Target, a bacterial HTH marR-type domain-containing protein: MPKPHKPVSPLEAHLGYWLRYVSNQVSHAFGQKLAARDVTVAEWVVMREAYDSDAVVPSALADRLGMTRGAISKLADRLIAKGLLIRKSGGSDRRFQTLALTGEGRALVPRLSVLADRNDEEFFGHLTPALRATIEAEMKTIVQRHGLKAVPVD

Starting binder, an antibody Fv: VH: QVQLVQSGAEVKKPGSSVKVSCKASGGTFSTYDLHWVRQAPGQGLEWMGGIFVDVDEADYNQRFKGRVTITADESTSTAYMELSSLRSEDTAVYYCARLRFVVIDGQLDNYWGQGTLVTVSS VL: DIVMTQTPLSLSVTPGQPASISCRSSQSFDADISKYDLHWYLQKPGQSPQLLIYFGSNRASGVPDRFSGSGSGTDFTLKISRVEAEDVGVYYCMQRSEDSYTFGQGTKLEIK

Folding the sequences together gives this model.
């Protein structure tokens, strides 16, 4: 008779499994919607943060998004090539440049936000307001308890 | 290749409305940012408004103050511009255009329809 | 309410000679941003407009290198280093804002 294996929790017994699975599906679906506009999820995040200001400091943006300065620079370069973002000169030193949306980029953000809202409704629109508020509160509690600052990216 | 084909010329009386169509082929219509630009005889170009098809949201030139309605029908890949309360000065060629200045691989997405003459006369 | 002012409104040029068309926006813009919202079109006789220059200085596909754009802030210029017969038509600058587009009045180019 073969020996029984030691019991181990199945992957699906952990909330982390379901959180990752839902997060991946939500992000993938959103990426599909944004692809029609030639914008990635990461590029959208940069554009959304730049929308609130005429001048965004790349290092402050990197800190707020939990990304490296190199990653922000690479995303900015792609958005610049697309005509959606520019770097504003602070002299000859690139470390002192700021980021700003072009007129085309600034016009696009509200439209991409509609796609983000649709994506959120698609995955979470079945939740009652009370259950939605509970889930949000618990996620924020976890962030606060562990001092989480960086948002993991694919 | 993107093509924009507009409806034919129209003759209208003052006070009536006109609805010009713009049928798109090529590409994915839901990704279109379609704009309407008119040109009165011997005059320059005037932007009237545009629509982001996938989100069904339109922006309008305030000079028309609610006389213009821009819509799109994804099932027929067709955009529409309706101008109401027509006046003789609305006599113009009306263009639909895809005005996208994002450059990918050296390609621009900037295409114009052939234009539709609308004549307003009694 | 943006107004785009082109000068001159009409231009008559001997073939092979240069031409210059100016465009001025009534609204002050950030100089580093403004060129990315400024474009130039040519409308040849009997045709729909076609894009010549985008982002202030970039030539559209198939546009000869004798066409060049420059400028920033409120002042932009289109130059043709050597005018040819096929360059006849009306030239328009256009500026994008967040929620609108504005064309200049046009500059008619003719051959002497």

The site is mostly helical and rich in charge. Target Arg37, Arg111 and Arg118 face the antibody's heavy chain, along with a hydrophobic patch at Val114 and Leu115. The light chain covers the strand residue Ile86 and the stretch from Thr102 to Arg106, while CDR-H3 reaches Lys82 and Leu84.

Binder residues are marked HC (heavy chain) or LC (light chain), and unmarked residues belong to the target. Numbering runs sequentially along each chain. All structures and binding outcomes here are computed, not measured. Each design modifies the parent sequence, meaning the best one so far.

## Design 1: HC R100P

Problem: HC Arg100, in CDR-H3, hydrogen-bonds to the backbone of Arg37. What does proline do here?

Solution: Predicted binding is far weaker, and the model cannot place the binder reliably. Proline has no hydrogen-bond donor and restricts the loop's backbone, either of which could explain the loss. Arginine stays.

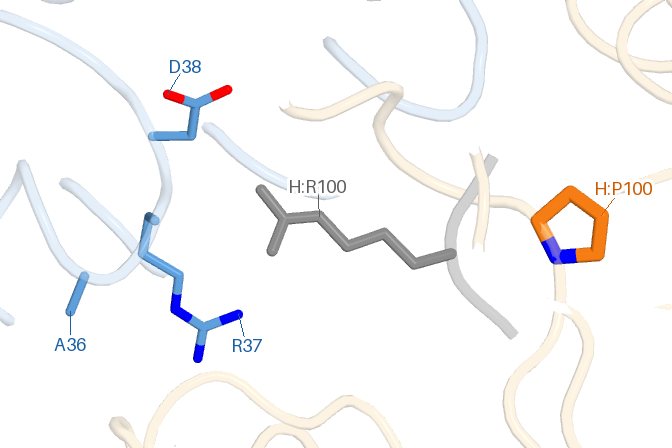
HC R100P overlaid on the parent's pose near Ala36, Arg37 and Asp38, with the old side chain gray, the new one orange and target residues blue. Dashes in these pictures mark polar contacts in a single prediction; the text follows the consensus of the predictions, so the two can differ.

## Design 2: HC F52Y

Problem: HC Phe52, in CDR-H2, rests against Arg37 and Arg111. How does adding a hydroxyl to its ring affect the design?

Solution: The substitution is predicted to boost binding and is carried forward. HC Tyr52 lies against Arg111. Elsewhere, LC Asp37 gains contact with Thr102 and a hydrogen bond to the Glu104 backbone, while LC Ile33 leaves Lys88. Tyrosine may suit these charged surroundings by keeping a flat face for arginine while adding a polar edge.

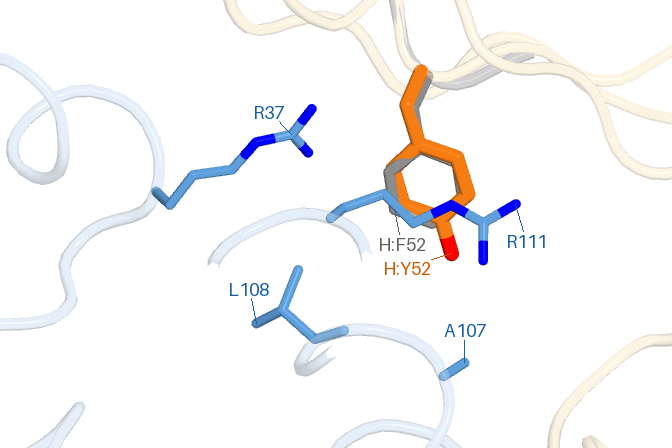
HC F52Y with Arg37, Ala107, Leu108 and Arg111.

## Design 3: HC V55I

Problem: HC Val55, in CDR-H2, nestles among Arg111, Val114 and Leu115. What happens with isoleucine, one carbon larger?

Solution: The design is predicted to bind far worse and is dropped. No dependable binding arrangement emerges. Both side chains are hydrophobic and beta-branched, so limited room is the likely explanation.

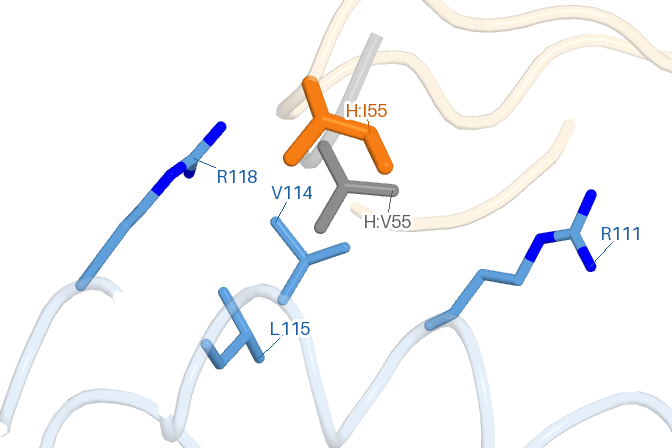
HC V55I overlaid on the parent's pose beside Arg111, Val114, Leu115 and Arg118.

## Design 4: HC V53I/V102I and LC D32E

Problem: HC Val53 in CDR-H2 grazes Arg37, HC Val102 in CDR-H3 leans on Lys82, and LC Asp32 in CDR-L1 just reaches Ile86 and Lys88. What if each grows by a carbon?

Solution: The combination outperforms the parent sequence in silico and replaces it. HC Ile53 has no lasting target contact, HC Ile102 brushes Asp38, and LC Glu32 settles against Ile86. HC Ile104 now meets Lys82. The loops may fit more closely, but no single substitution can take the credit.

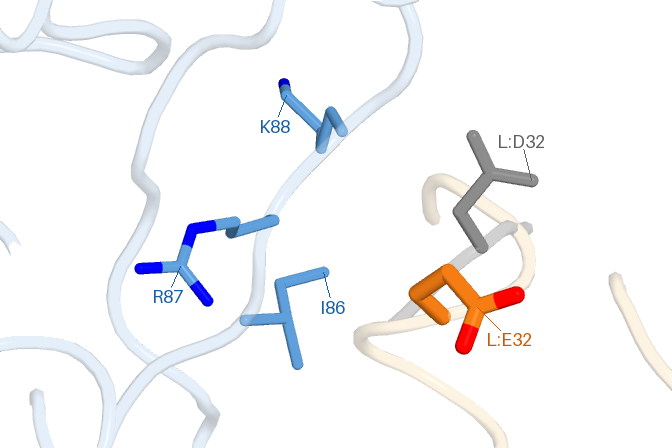
LC D32E with Ile86, Arg87 and Lys88.

## Design 5: HC L34I

Problem: HC Leu34, in CDR-H1, makes no consistent contact with the target. Does switching to its isomer matter?

Solution: Predicted binding is essentially unchanged, so leucine stays. HC Ile34 also remains off the target. Contacts shift elsewhere and may cancel out: LC Ser34 gains Ile86 and LC Tyr36 gains Gly83, while the losses include HC Ile104 against Lys82.

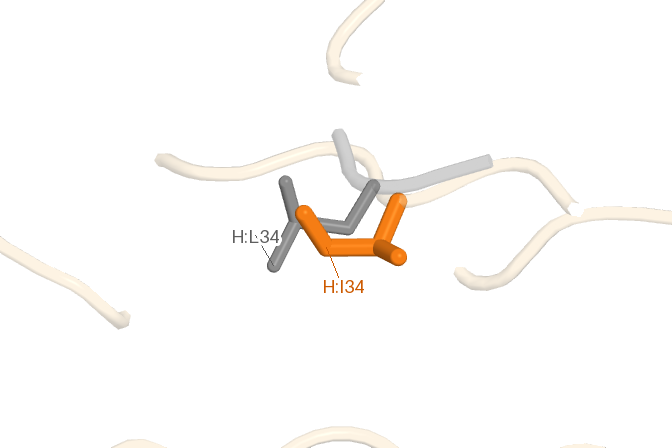
HC L34I, with no target residue near enough to show.

## Design 6: HC Y52F/E57M and LC E32K

Problem: HC Tyr52 lies against Arg111, its CDR-H2 neighbor HC Glu57 forms a salt bridge to the same arginine, and LC Glu32 touches Ile86. What follows from removing the hydroxyl and replacing both acids?

Solution: By the model, this design is far less likely to bind, and it is discarded. Its placement is too uncertain to read contacts from. Undoing the favorable tyrosine and removing a charge partner of Arg111 are plausible causes, though this design cannot separate the substitutions.

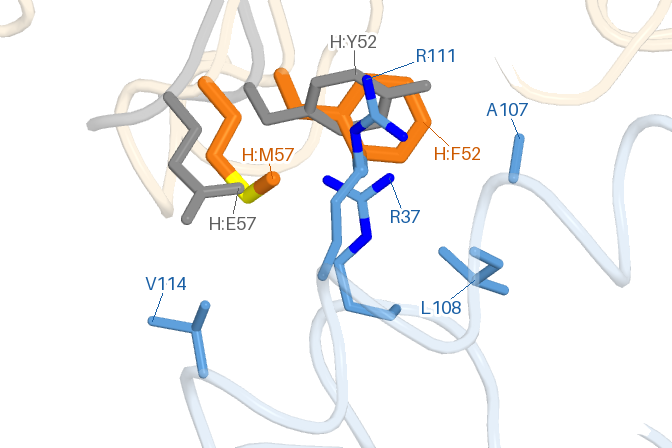
HC Y52F/E57M with Arg37, Ala107, Leu108, Arg111 and Val114.

## Design 7: HC Y52I and LC D37N

Problem: HC Tyr52 contacts Arg111. LC Asp37, in CDR-L1, touches Thr102 and hydrogen-bonds to the backbone of Gly103 and Glu104. How do an aliphatic side chain and a neutral amide compare?

Solution: The pair underperforms in silico by a wide margin, and neither is kept. HC Ile52 touches Arg37 and Arg111, but HC Val55 loses Arg111, and LC Asn37 retains only the Gly103 bond. Like charges also draw together, HC Asp33 near Glu104 and HC Arg100 near Arg37. The cost could come from losing the ring, the acid or both.

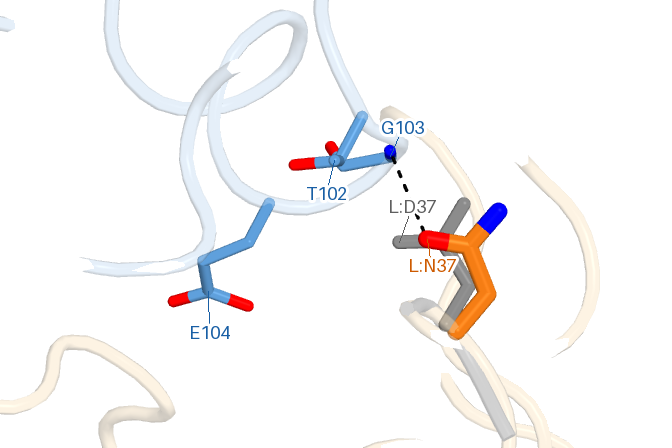
LC D37N with Thr102, Gly103 and Glu104.

## Design 8: HC D109S

Problem: HC Asp109, in CDR-H3, has no stable target contact. What is the effect of a small, neutral serine?

Solution: Predicted binding is stronger, and serine joins the parent sequence. It stays off the target too, but HC Phe101 now meets Glu104, and HC Val103 forms a backbone-to-backbone hydrogen bond with Lys82. Some contacts lapse, including the bond from HC Arg100 to the Ala36 backbone, and HC Asp33 nears the like-charged Glu104. The benefit is probably indirect, through the shape of the loop.

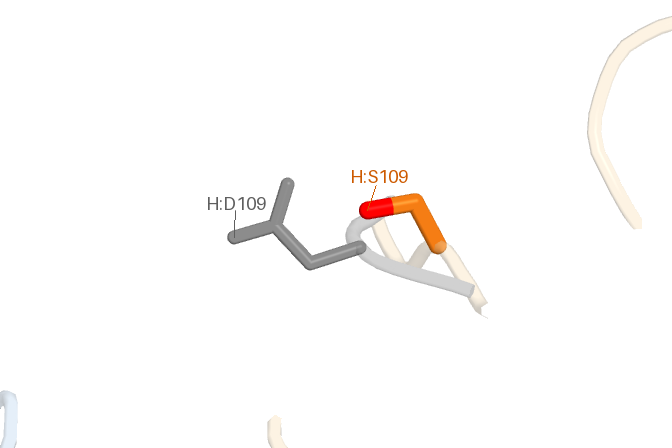
HC D109S, with no target residue within drawing range.

## Design 9: HC Y52Q/E57Y and LC S97K

Problem: HC Tyr52 and HC Glu57 hold Arg111 by packing and by charge, while LC Ser97 in CDR-L3 skims Gly103. How do glutamine, tyrosine and lysine fare in their places?

Solution: Together they are predicted to diminish binding sharply, so the parent sequence stands. HC Gln52 touches and hydrogen-bonds to Arg111, but HC Tyr57 and LC Lys97 find no steady partner. HC Asp59 loses its salt bridge to Arg111, and LC Glu98 its hydrogen bond to Tyr51. A new bridge from LC Asp99 to Arg111 apparently cannot replace the original network.

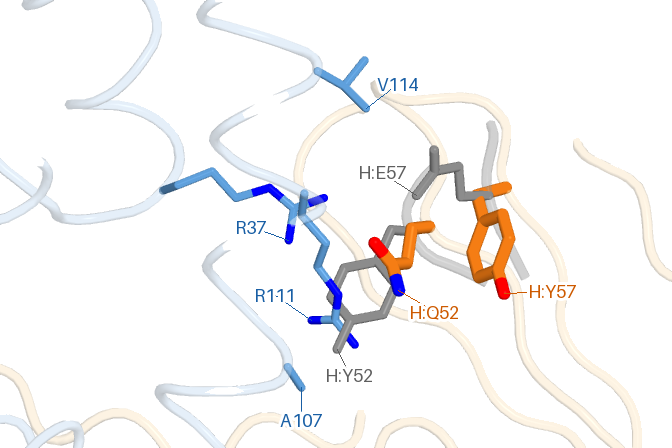
HC Y52Q/E57Y with Arg37, Ala107, Arg111 and Val114.

## Design 10: LC E32K

Problem: In the current parent sequence, LC Glu32 sits against Lys88. What does reversing its charge do on its own?

Solution: The design performs about the same in silico, and glutamate is retained. LC Lys32 has no persistent target contact, suggesting that the Lys88 contact contributes little. This also points toward the HC substitutions as the trouble in design 6, although that had a different parent.

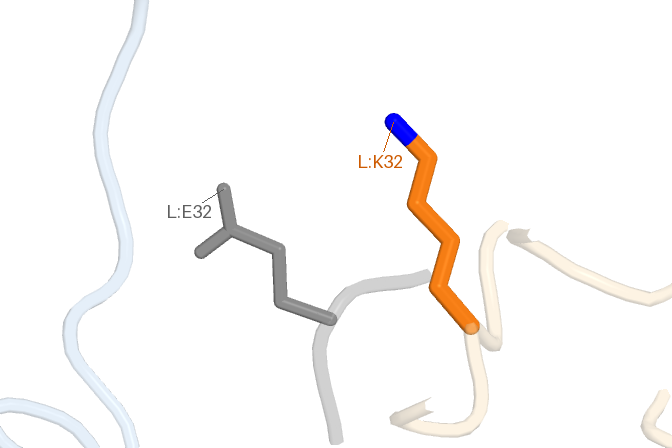
LC E32K, with the old binder overlaid on the new pose and no target residue close enough to draw.

## Design 11: LC F29L/D37N

Problem: Within CDR-L1, LC Phe29 has no regular target contact, and LC Asp37 hydrogen-bonds to the Gly103 backbone. What happens with leucine and asparagine?

Solution: Predicted binding is much weaker, and both are set aside. LC Leu29 stays off the target and LC Asn37 keeps the hydrogen bond, but LC Glu98 loses a salt bridge to Arg106. Gly103 begins a helix, where exposed backbone NH groups often favor a negative charge. That would fit design 7 as well, but neither design isolates LC D37N, and LC Phe29 may support the loop.

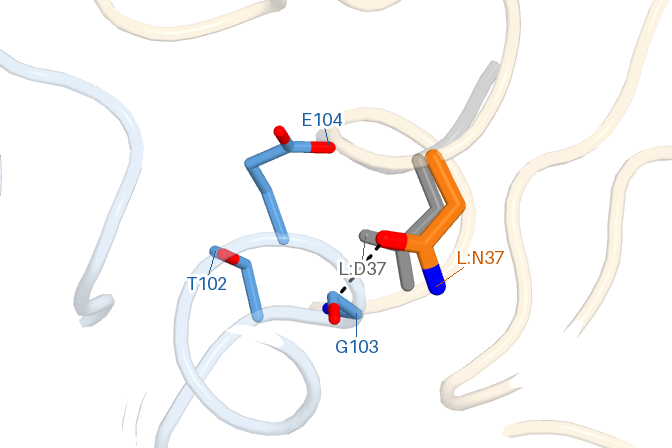
LC D37N beside Thr102, Gly103 and Glu104.

## Design 12: LC Y36F

Problem: LC Tyr36, in CDR-L1, lies across Ile86 and Thr102. Does its hydroxyl matter?

Solution: Predicted binding holds about level, and tyrosine stays. LC Phe36 covers the same residues, and HC Ile102 picks up Glu104. The ring seems to do the work at this position.

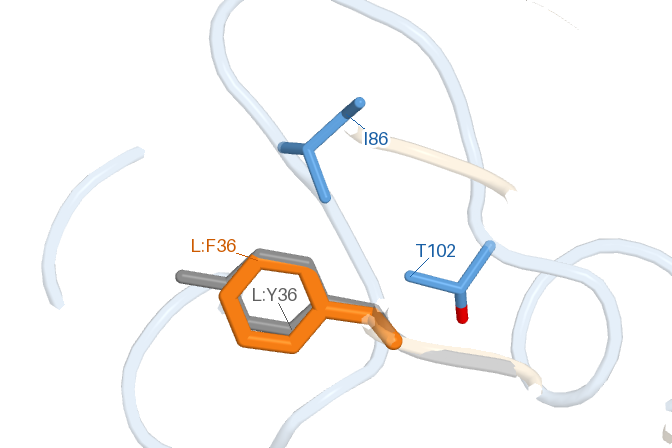
LC Y36F with Ile86 and Thr102.

## Design 13: LC Y36V/F55S

Problem: LC Tyr36 covers Ile86 and Thr102, and LC Phe55 in CDR-L2 rests on Gly83. What if smaller side chains replace both rings?

Solution: The design is predicted to bind worse and is not kept. LC Val36 reaches Thr102 but not Ile86, and LC Ser55 loses touch with the target. CDR-H3 also gives up contacts, including a salt bridge from HC Arg100 to Asp38. The smaller residues probably leave this surface poorly covered, though their separate effects are unknown.

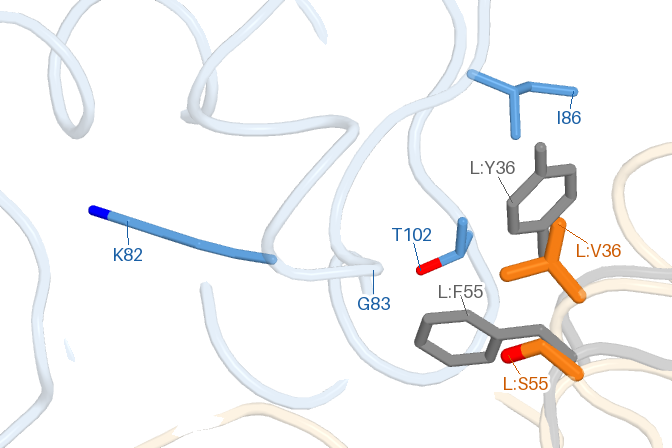
LC Y36V/F55S with Lys82, Gly83, Ile86 and Thr102.

## Design 14: HC V55M and LC E32V/E98Q

Problem: HC Val55 sits among Arg111, Val114 and Leu115, and LC Glu32 touches Lys88. LC Glu98, in CDR-L3, hydrogen-bonds to Tyr51 and forms a salt bridge with Arg106. How does the design respond to a longer hydrophobic residue and two fewer acids?

Solution: It is much less likely to bind, by the model, and the parent sequence is unchanged. No trustworthy complex is predicted. Methionine may crowd the patch, as isoleucine seemed to, and glutamine cannot form the salt bridge. Either could contribute.

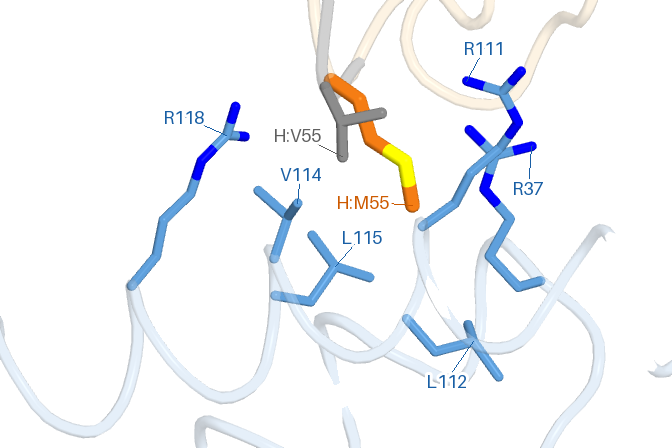
HC V55M with Arg37, Arg111, Val114, Leu115 and Arg118.

## Design 15: HC Y32L/N110E

Problem: HC Tyr32 in CDR-H1 makes only glancing contact with Arg37, and HC Asn110 in CDR-H3 has no steady target partner. What do leucine and glutamate change?

Solution: The pair is predicted to boost binding, and both are kept. Neither new residue engages the target consistently. HC Thr31 gains Arg37, HC Ile102 replaces HC Phe101 against Glu104, and HC Asp33 is no longer close to Glu104. Less charge repulsion may help, but the contacts do not reveal which substitution matters or why.

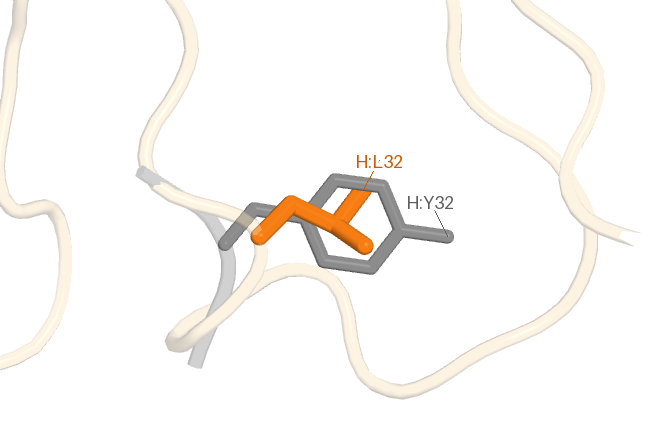
HC Y32L, with no target residue close enough to appear.

## What this target wants

Design 15 is the best overall: VH: QVQLVQSGAEVKKPGSSVKVSCKASGGTFSTLDLHWVRQAPGQGLEWMGGIYIDVDEADYNQRFKGRVTITADESTSTAYMELSSLRSEDTAVYYCARLRFIVIDGQLSEYWGQGTLVTVSS VL: DIVMTQTPLSLSVTPGQPASISCRSSQSFDAEISKYDLHWYLQKPGQSPQLLIYFGSNRASGVPDRFSGSGSGTDFTLKISRVEAEDVGVYYCMQRSEDSYTFGQGTKLEIK

It carries HC Y32L/F52Y/V53I/V102I/D109S/N110E and LC D32E. Its predicted binding is far stronger than that of the starting binder, and its interface is modelled with confidence.

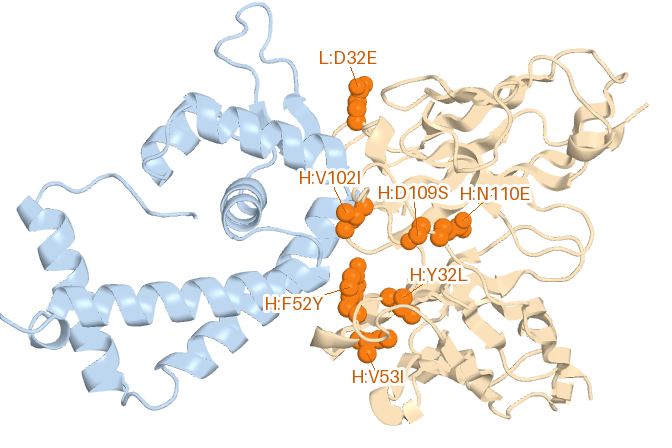
The whole final complex, with the target pale blue, the binder pale orange and side chains that differ from the start as orange spheres.

The predictions favor acids facing the target's arginines. HC Asp33 and HC Asp54 pair with Arg37, HC Glu57 and HC Asp59 with Arg111, and LC Glu98 with Arg106. In return, HC Arg100 and LC Arg96 pair with Asp38 and Glu104, while LC Asp37 hydrogen-bonds to the start of the helix at Gly103.

For packing, they favor tyrosine at HC 52 against Arg111 and a compact valine at HC 55 against Val114 and Leu115. Aromatic rings at LC 36 and LC 55 cover Gly83, Ile86 and Thr102, with tyrosine or phenylalanine serving at LC 36. HC Ile102, HC Val103 and HC Ile104 supply branched hydrophobic side chains around Lys82 and Leu84. LC 32 tolerates either charge, and loop positions off the interface, such as HC 109, can improve predicted binding indirectly.

The clearest things to avoid are proline at HC 100 and extra bulk at HC 55. The predictions also disfavor designs that remove the acids at HC 57, LC 37 or LC 98, or the rings at HC 52, LC 36 and LC 55, although that evidence comes only from combined substitutions.